# Varying a minibinder against a bacterial putative restriction endonuclease domain-containing protein

Target sequence: MKDEGHSGTDRTKKGEAEMTIAPDKLPMVSAVNNIQGPGQGRWTYEDYAALPDDGKRYEIVDGVLYMAPSPGRWHQKAIGKLYNYLSRYIDDEKLGEVYIAPFDVVLAYNQTVQPDVSVILNDHRDRITDNHIVGAPDLVVEVISPGSAGYDRREKQNMYARAGVPEYWLVDPAAHTVEVLSLEYSEYRSLGVFQGKATLPTRLIASFPVHVEQFFA

Starting binder sequence: SKNGLTDEQRREAARAIRAKFAAIRRALAAVDPGDRAGHGRIFQATFLLIVYLEDFIDGADDPEDPLTREARRILARAQRIFARLKRRLE

Structure prediction before any mutation:
């Protein structure tokens, strides 16, 4: 029952000036087949809630149990910047609330995830409880890595679209970019990939005057 | 800081619970017997309300306060609706 939760230290020896972890050696997000449970495709919220606390992060997408690796330092730094700016322009302005992982978002009986950042605007405050966001956030932000990019762009993107999440940001800390996806007709349309001094074409508030480079400073 | 809801926040949550449950009952009364997608949507809404109710009840400082007692009554009803819909959709 006592599982090691993460091996969280970034460290380099020879490549210290450039990289701490090579992308090809990072753990991949994958379906978990070695956890006792109802079988892949049949995982439910009740099964998820009964999992022992082993220090690992699990998500259920379409009844499939996935394990996400612990975030590295660049992920955590980007999440912190995203939270600070989103909170400044949303939470501090009393337009809504902003949350960071770990905090469960329960989208359906077989859909439970922990987005890196979630935004709930005032019209949907009744989706927030002490322990969960129950239903679709107004914005979900995922900070990607080589090991999670496929999962974030396929499984989670499709799930968020079906759940009705109006806006989805994919943040790449290696590229210093943000892609903004807007929900149209049950599928996401990309509004573009932004970097540097660009601001984001978000529909969350009338003005979000943050330059993309500020998320990575 | 304390993680519990203020009294006002608990009253707001209780109003939301009542509204969500009323909406589920209206939808269940209106749905055509053969509309599998409609029953599926009601199933999901009922499930989400149950999660919300469990959190509300678990967060109570006094488990016997009137709002919590009401929430437990609604939970029991929502659980019966959920079980019926689950059987129907299996």
């Amino acid at each position: 029952m006592k599982d090691e939760g993460h091996s969280g230290t970034d460290r380099t020896k020879k490549g210290e000036a450039e990289m701490t972890i090579a992308p090809d050696k990072l753990p991949m997000v994958s379906a978990v087949n070695n956890i006792q449970g109802p079988g892949q495709g049949r995982w439910t919220y009740e099964d998820y809630a009964a999992l022992p606390d082993d220090g690992k992060r699990y998500e259920i997408v379409d009844g499939v149990l996935y394990m996400a690796p612990s975030p590295g330092r660049w992920h955590q730094k980007a999440i912190g910047k995203l939270y600070n700016y989103l909170s400044r322009y949303i939470d501090d302005e009393k337009l809504g609330e902003v949350y960071i992982a770990p905090f469960d978002v329960v989208l359906a009986y077989n859909q439970t995830v922990q987005p890196d950042v979630s935004v709930i605007l005032n019209d949907h405050r009744d989706r927030i409880t002490d322990n969960h966001i129950v239903g679709a956030p107004d914005l979900v932000v995922e900070v990607i890595s080589p090991g999670s990019a496929g999962y974030d762009r396929r499984e989670k993107q499709n799930m968020y679209a079906r759940a009705g999440v109006p806006e989805y940001w994919l943040v790449d800390p290696a590229a210093h970019t943000v892609e903004v996806l807007s929900l149209e007709y049950s599928e996401y349309r990309s509004l573009g990939v932004f970097q540097g001094k660009a601001t984001l074409p978000t529909r969350l508030i009338a003005s979000f005057p943050v330059h993309v480079e500020q998320f990575f400073a | 800081s304390k993680n519990g809801l203020t009294d006002e926040q608990r009253r707001e949550a209780a109003r939301a619970i009542r509204a969500k449950f009323a909406a589920i009952r209206r939808a269940l009364a209106a749905v055509d017997p053969g509309d599998r997608a409609g029953h599926g949507r009601i199933f999901q809404a009922t499930f989400l309300l149950i999660v919300y109710l469990e959190d509300f009840i678990d967060g109570a400082d006094d488990p016997e306060d009137p709002l919590t007692r009401e929430a437990r009554r609604i939970l029991a009803r929502a659980q019966r609706i959920f079980a019926r819909l689950k059987r129907r959709l299996e």

Nothing here was measured: all structures and all effects on binding are computed predictions.

## 1. F47V

Phe47, in the binder's second helix, rests against the target's Tyr45, Val106, Ala108 and Tyr109. Substituting valine is predicted to diminish binding sharply. No reliable complex emerges, probably because a short, branched side chain cannot span the hydrophobic patch that the ring covers.

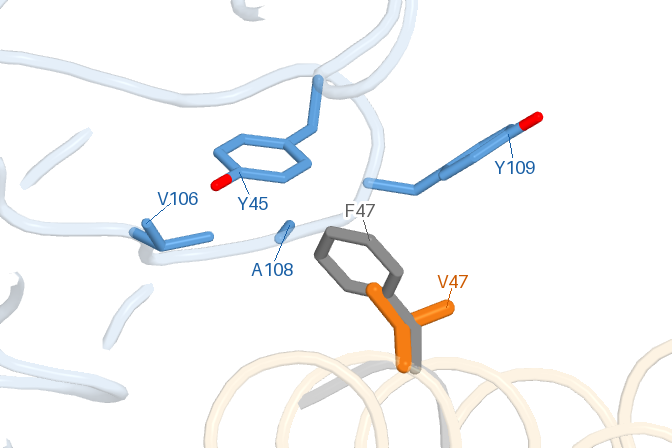
F47V overlaid on the parent's pose near target Tyr45, Val106, Ala108 and Tyr109, with the old side chain gray, the new one orange and target residues blue. The close-ups each come from a single predicted structure, whose polar contacts are dashed; the discussion ignores those that don't recur across predictions.

## 2. N3Y

Asn3, in the binder's N-terminal loop, only grazes target Asp130. Tyrosine here is predicted to diminish binding. The binder docks differently, with Tyr3 brushing the target's Gln214 and Ala217. Such faint contacts do not explain the shift.

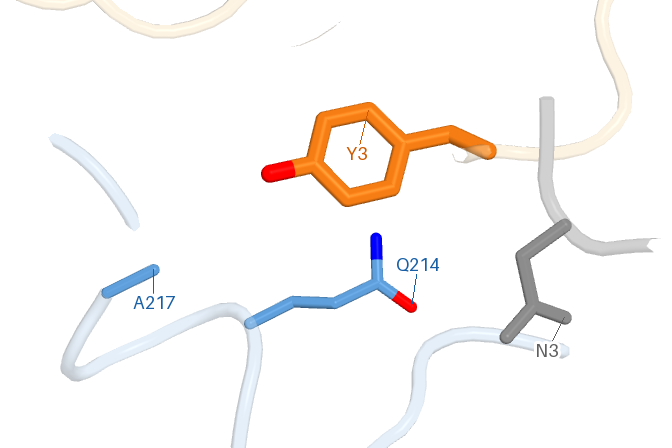
N3Y near target Gln214 and Ala217, with the parent overlaid on the new pose.

## 3. K20Y and Y52F

Binder Lys20, in the first helix, forms a salt bridge with target Asp126, while Tyr52, in the second, lies against Asp126 and Thr129. Together the substitutions are predicted to diminish binding. Phe52 keeps the packing, but Tyr20 finds no lasting partner. Losing the charge pair is a plausible cause, though the missing hydroxyl at position 52 may also matter.

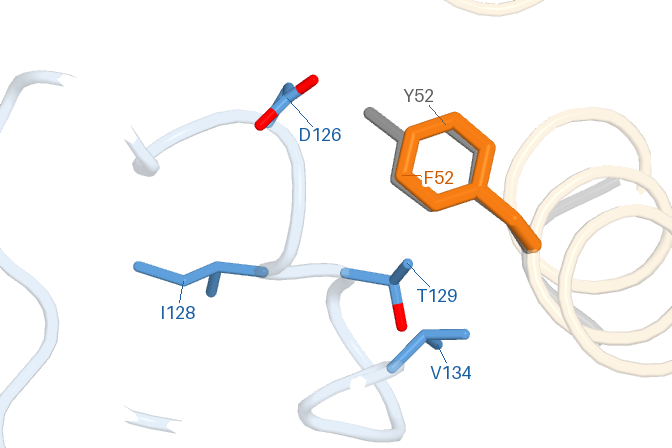
Y52F beside target Asp126, Ile128, Thr129 and Val134.

## 4. F43L and F47D

Binder Phe43 leans on target Tyr109, one helical turn from Phe47 and its hydrophobic patch. Replacing both rings is predicted to diminish binding greatly, and the binder has no dependable placement. Aspartate would be costly to bury against nonpolar groups, although its effect cannot be separated from the leucine's.

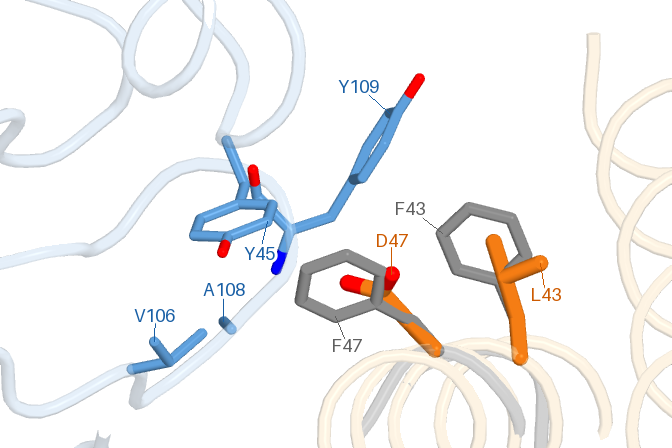
F43L and F47D overlaid on the parent's pose near target Tyr45, Val106, Ala108 and Tyr109.

## 5. V51Q

Val51, on the same face of the binder's second helix, nestles against the target's Tyr45 and His132. With glutamine, the predicted binding diminishes steeply and no convincing complex forms. A longer, polar side chain probably fits poorly where compact valine meets these rings.

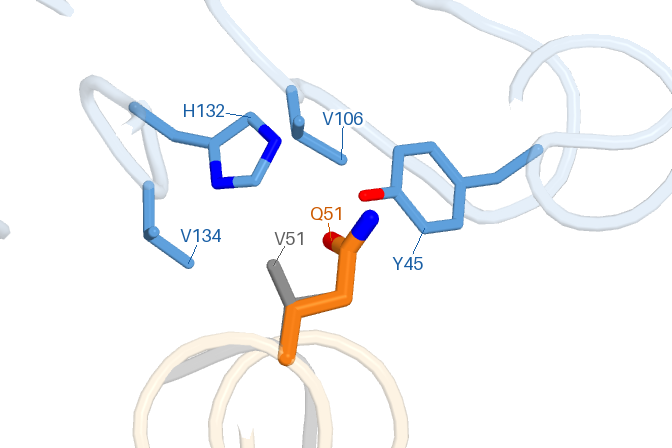
V51Q overlaid on the parent's pose near target Tyr45, Val106, His132 and Val134.

## 6. D55L and K86L

Binder Asp55 hydrogen-bonds to the target's loop residues Thr129, Asn131 and His132. Lys86, in the binder's third helix, hydrogen-bonds to target Tyr109. The double substitution is predicted to diminish binding severely, leaving the docking unresolved. Leucine side chains cannot form hydrogen bonds, so either loss, or both, could be responsible.

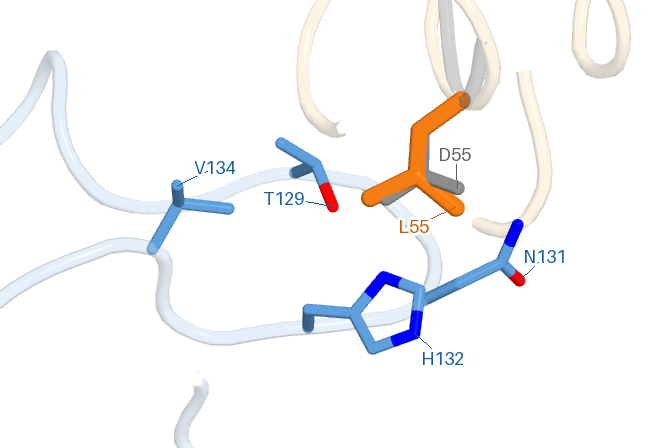
D55L overlaid on the parent's pose near target Thr129, Asn131, His132 and Val134.

## 7. F47Y and G59A

This variant adds a hydroxyl to binder Phe47, on the patch around target Val106, and a methyl to Gly59, which just reaches target Asp130. It is predicted to diminish binding sharply, and no trustworthy arrangement appears. The hydroxyl may be crowded or buried without a partner, but the alanine could contribute too.

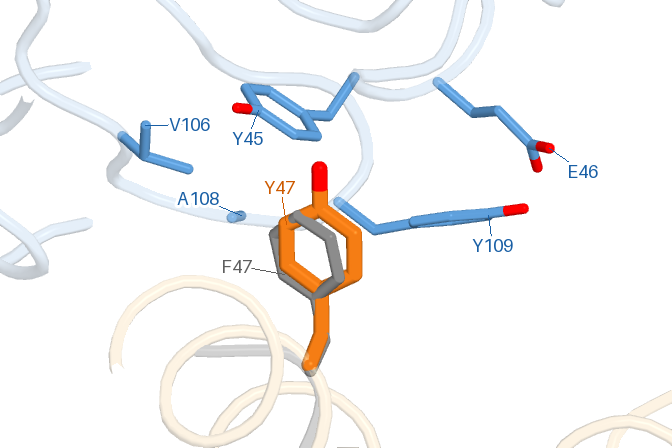
F47Y overlaid on the parent's pose near target Tyr45, Glu46, Val106, Ala108 and Tyr109.

## 8. L48N and Y52F

Binder Leu48 sits against the target's Val106 and Val134, and Tyr52 against Asp126 and Thr129. Changing both is predicted to diminish binding greatly. The complex becomes uncertain. Since Phe52 kept its packing in variant 3, suspicion falls on the polar asparagine facing the valines, though neither substitution is tested alone.

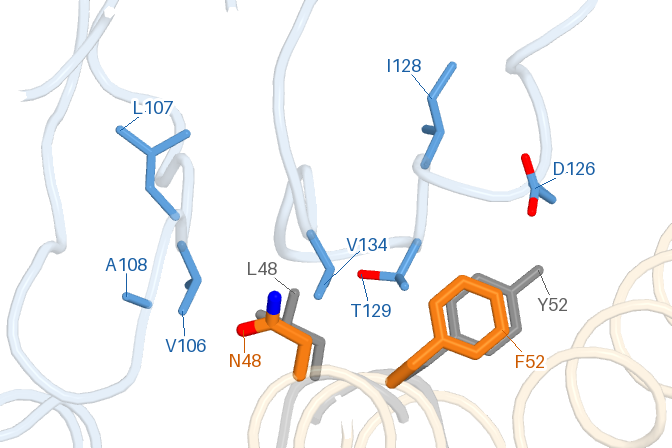
L48N and Y52F near target Val106, Asp126, Thr129 and Val134.

## 9. F47R

Arginine now replaces binder Phe47, the ring contacting target Tyr45, Val106, Ala108 and Tyr109. The substitution is predicted to diminish binding, though less than valine does. The binder adopts another orientation, in which Arg47 lies against target Val134. The original patch apparently prefers an uncharged ring to a flexible, charged chain.

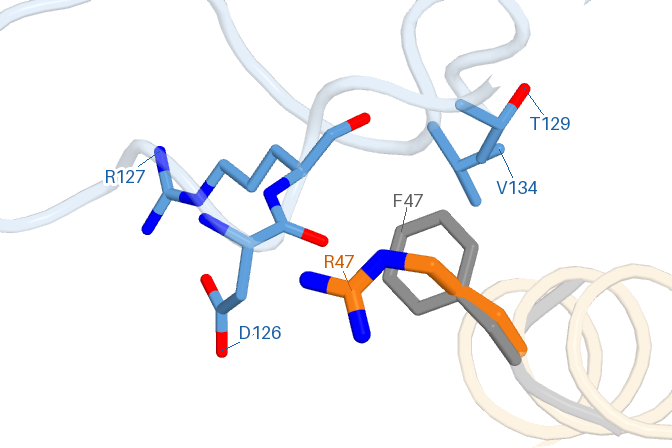
F47R near target Asp126, Arg127, Thr129 and Val134, with the parent overlaid on the new pose.

## 10. F43Y

Binder Phe43, which touches target Tyr109, gains a hydroxyl. This single added oxygen is predicted to diminish binding severely, and no credible docking remains. The site may lack room or a partner for it, but the known contact does not explain so large an effect.

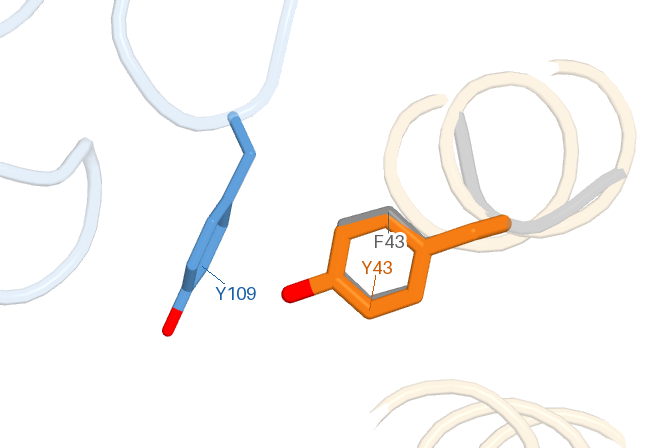
F43Y overlaid on the parent's pose beside target Tyr109.

## 11. L5K and L48V

Leu5, in the binder's N-terminal loop, skims target Asp130, and Leu48 bridges target Val106 and Val134. The pair of substitutions is predicted to diminish binding. Lys5 brushes target Ile128, while Val48 keeps Val134 but loses Val106, and binder Tyr52 now also meets Val134. Valine may be too short for the bridge, although the lysine's share is unknown.

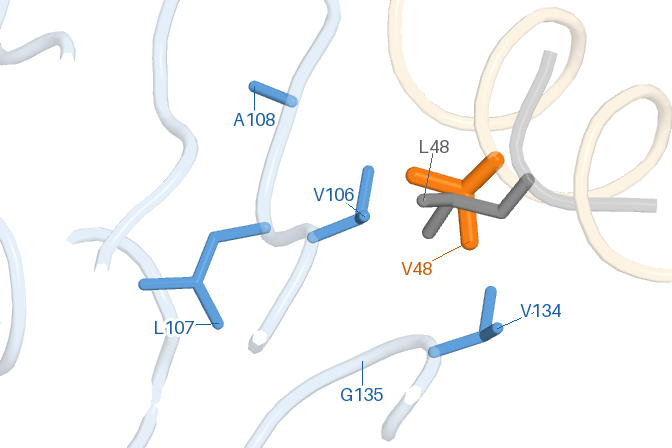
L48V near target Val106, Leu107, Ala108, Val134 and Gly135.

## 12. Q44E

Gln44, in the binder's second helix, lies against target Ala108 and hydrogen-bonds to the backbone of Tyr109. Glutamate is predicted to boost binding. It keeps both interactions, so the contacts alone do not account for the gain; a carboxylate may accept a stronger hydrogen bond from the backbone NH. This variant becomes the parent sequence.

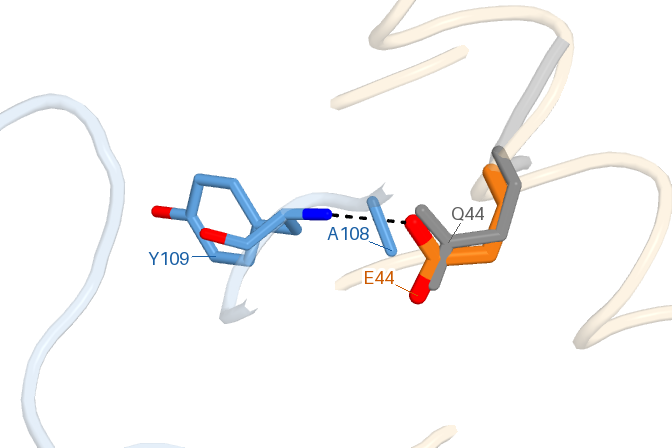
Q44E beside target Ala108 and Tyr109.

## 13. K86V

Binder Lys86 reaches from the third helix to hydrogen-bond with target Tyr109. Valine in its place is predicted to diminish binding greatly. Val86 makes no persistent contact with the target, which suggests that lysine's length and polar tip matter. The leucine in variant 6 also lacks that tip.

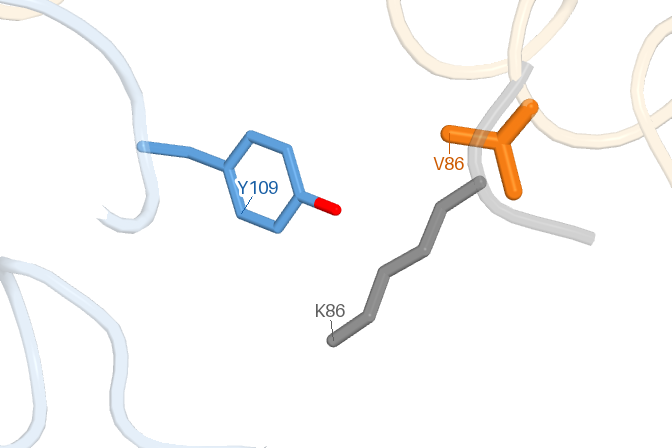
K86V near target Tyr109.

## 14. L5A and D58E

In the current parent sequence, neither Leu5 in the N-terminal loop nor Asp58 in the second helix touches the target consistently. The two substitutions together are predicted to boost binding. Ala5 stays clear, the longer Glu58 grazes target Asn131, and binder Lys20 regains close packing against Asp126. The interface may settle more snugly, but neither substitution can be credited alone. Both join Q44E in the new parent sequence.

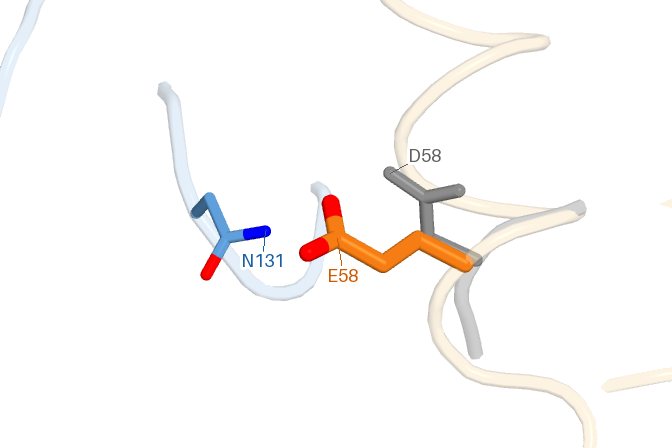
D58E beside target Asn131.

## 15. A76P

Ala76, in the binder's third helix, has no regular contact with the target. Proline is predicted to leave binding about the same. Pro76 also stays off the interface, while binder Lys86 gains packing on Tyr109 and Lys20 loses it on Asp126. Proline usually strains helices, so this tolerance may not extend to folding. The parent sequence is retained.

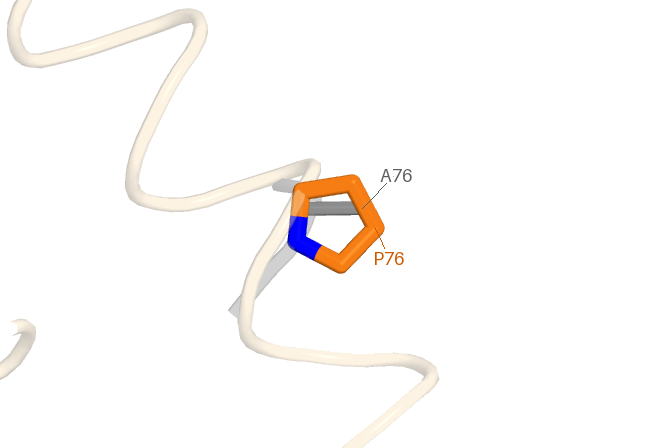
A76P, with no target residue close enough to be drawn.

## 16. A37D

Ala37, early in the binder's second helix, has no steady partner on the target. Predicted binding is essentially unchanged with aspartate. Asp37 likewise stays out of contact, which probably explains why the charge is tolerated. The substitution is not carried forward.

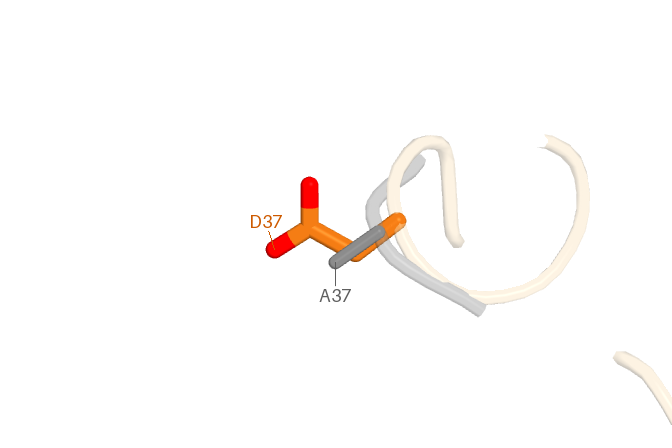
A37D, with no target residue near enough to appear.

## What the target asks of a binder

The best design is variant 14, which carries L5A, Q44E and D58E and is predicted to bind far better than the starting sequence.

Final binder sequence: SKNGATDEQRREAARAIRAKFAAIRRALAAVDPGDRAGHGRIFEATFLLIVYLEDFIEGADDPEDPLTREARRILARAQRIFARLKRRLE

Its interface is modelled with confidence and includes hydrogen bonds from binder Asn3 to target Asp130 and from binder Tyr52 to the backbone of Asp126.

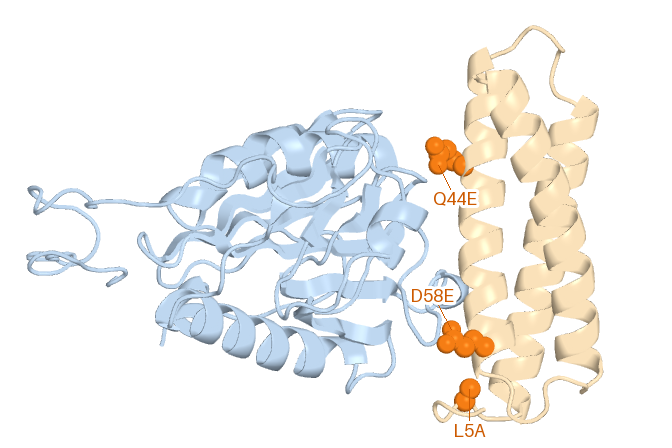
The whole final complex, with the target pale blue, the binder pale orange and side chains that differ from the start as orange spheres.

The predictions favor a hydrophobic face on the binder's second helix. Phe47 covers the target's Tyr45, Val106, Ala108 and Tyr109, and Phe43 joins Phe82 of the third helix against Tyr109. Leu48 spans target Val106 and Val134, and compact Val51 meets Tyr45 and His132.

Around this core, they favor well-placed polar groups: binder Glu44 at the backbone of Tyr109, and Lys86 reaching the same residue. Asp55 at the Thr129–His132 loop, and Lys20 and Tyr52 at Asp126, also appear worth keeping, though they were changed only in pairs. Ala5 and Glu58 are supported only as a combination.

The predictions argue against shrinking the core side chains, giving them charges or polar groups (even a hydroxyl on Phe43), replacing the hydrogen-bonding residues with hydrophobic ones, or putting tyrosine at position 3. Binder positions 37 and 76, away from the target, tolerate the substitutions tried but offer no predicted gain.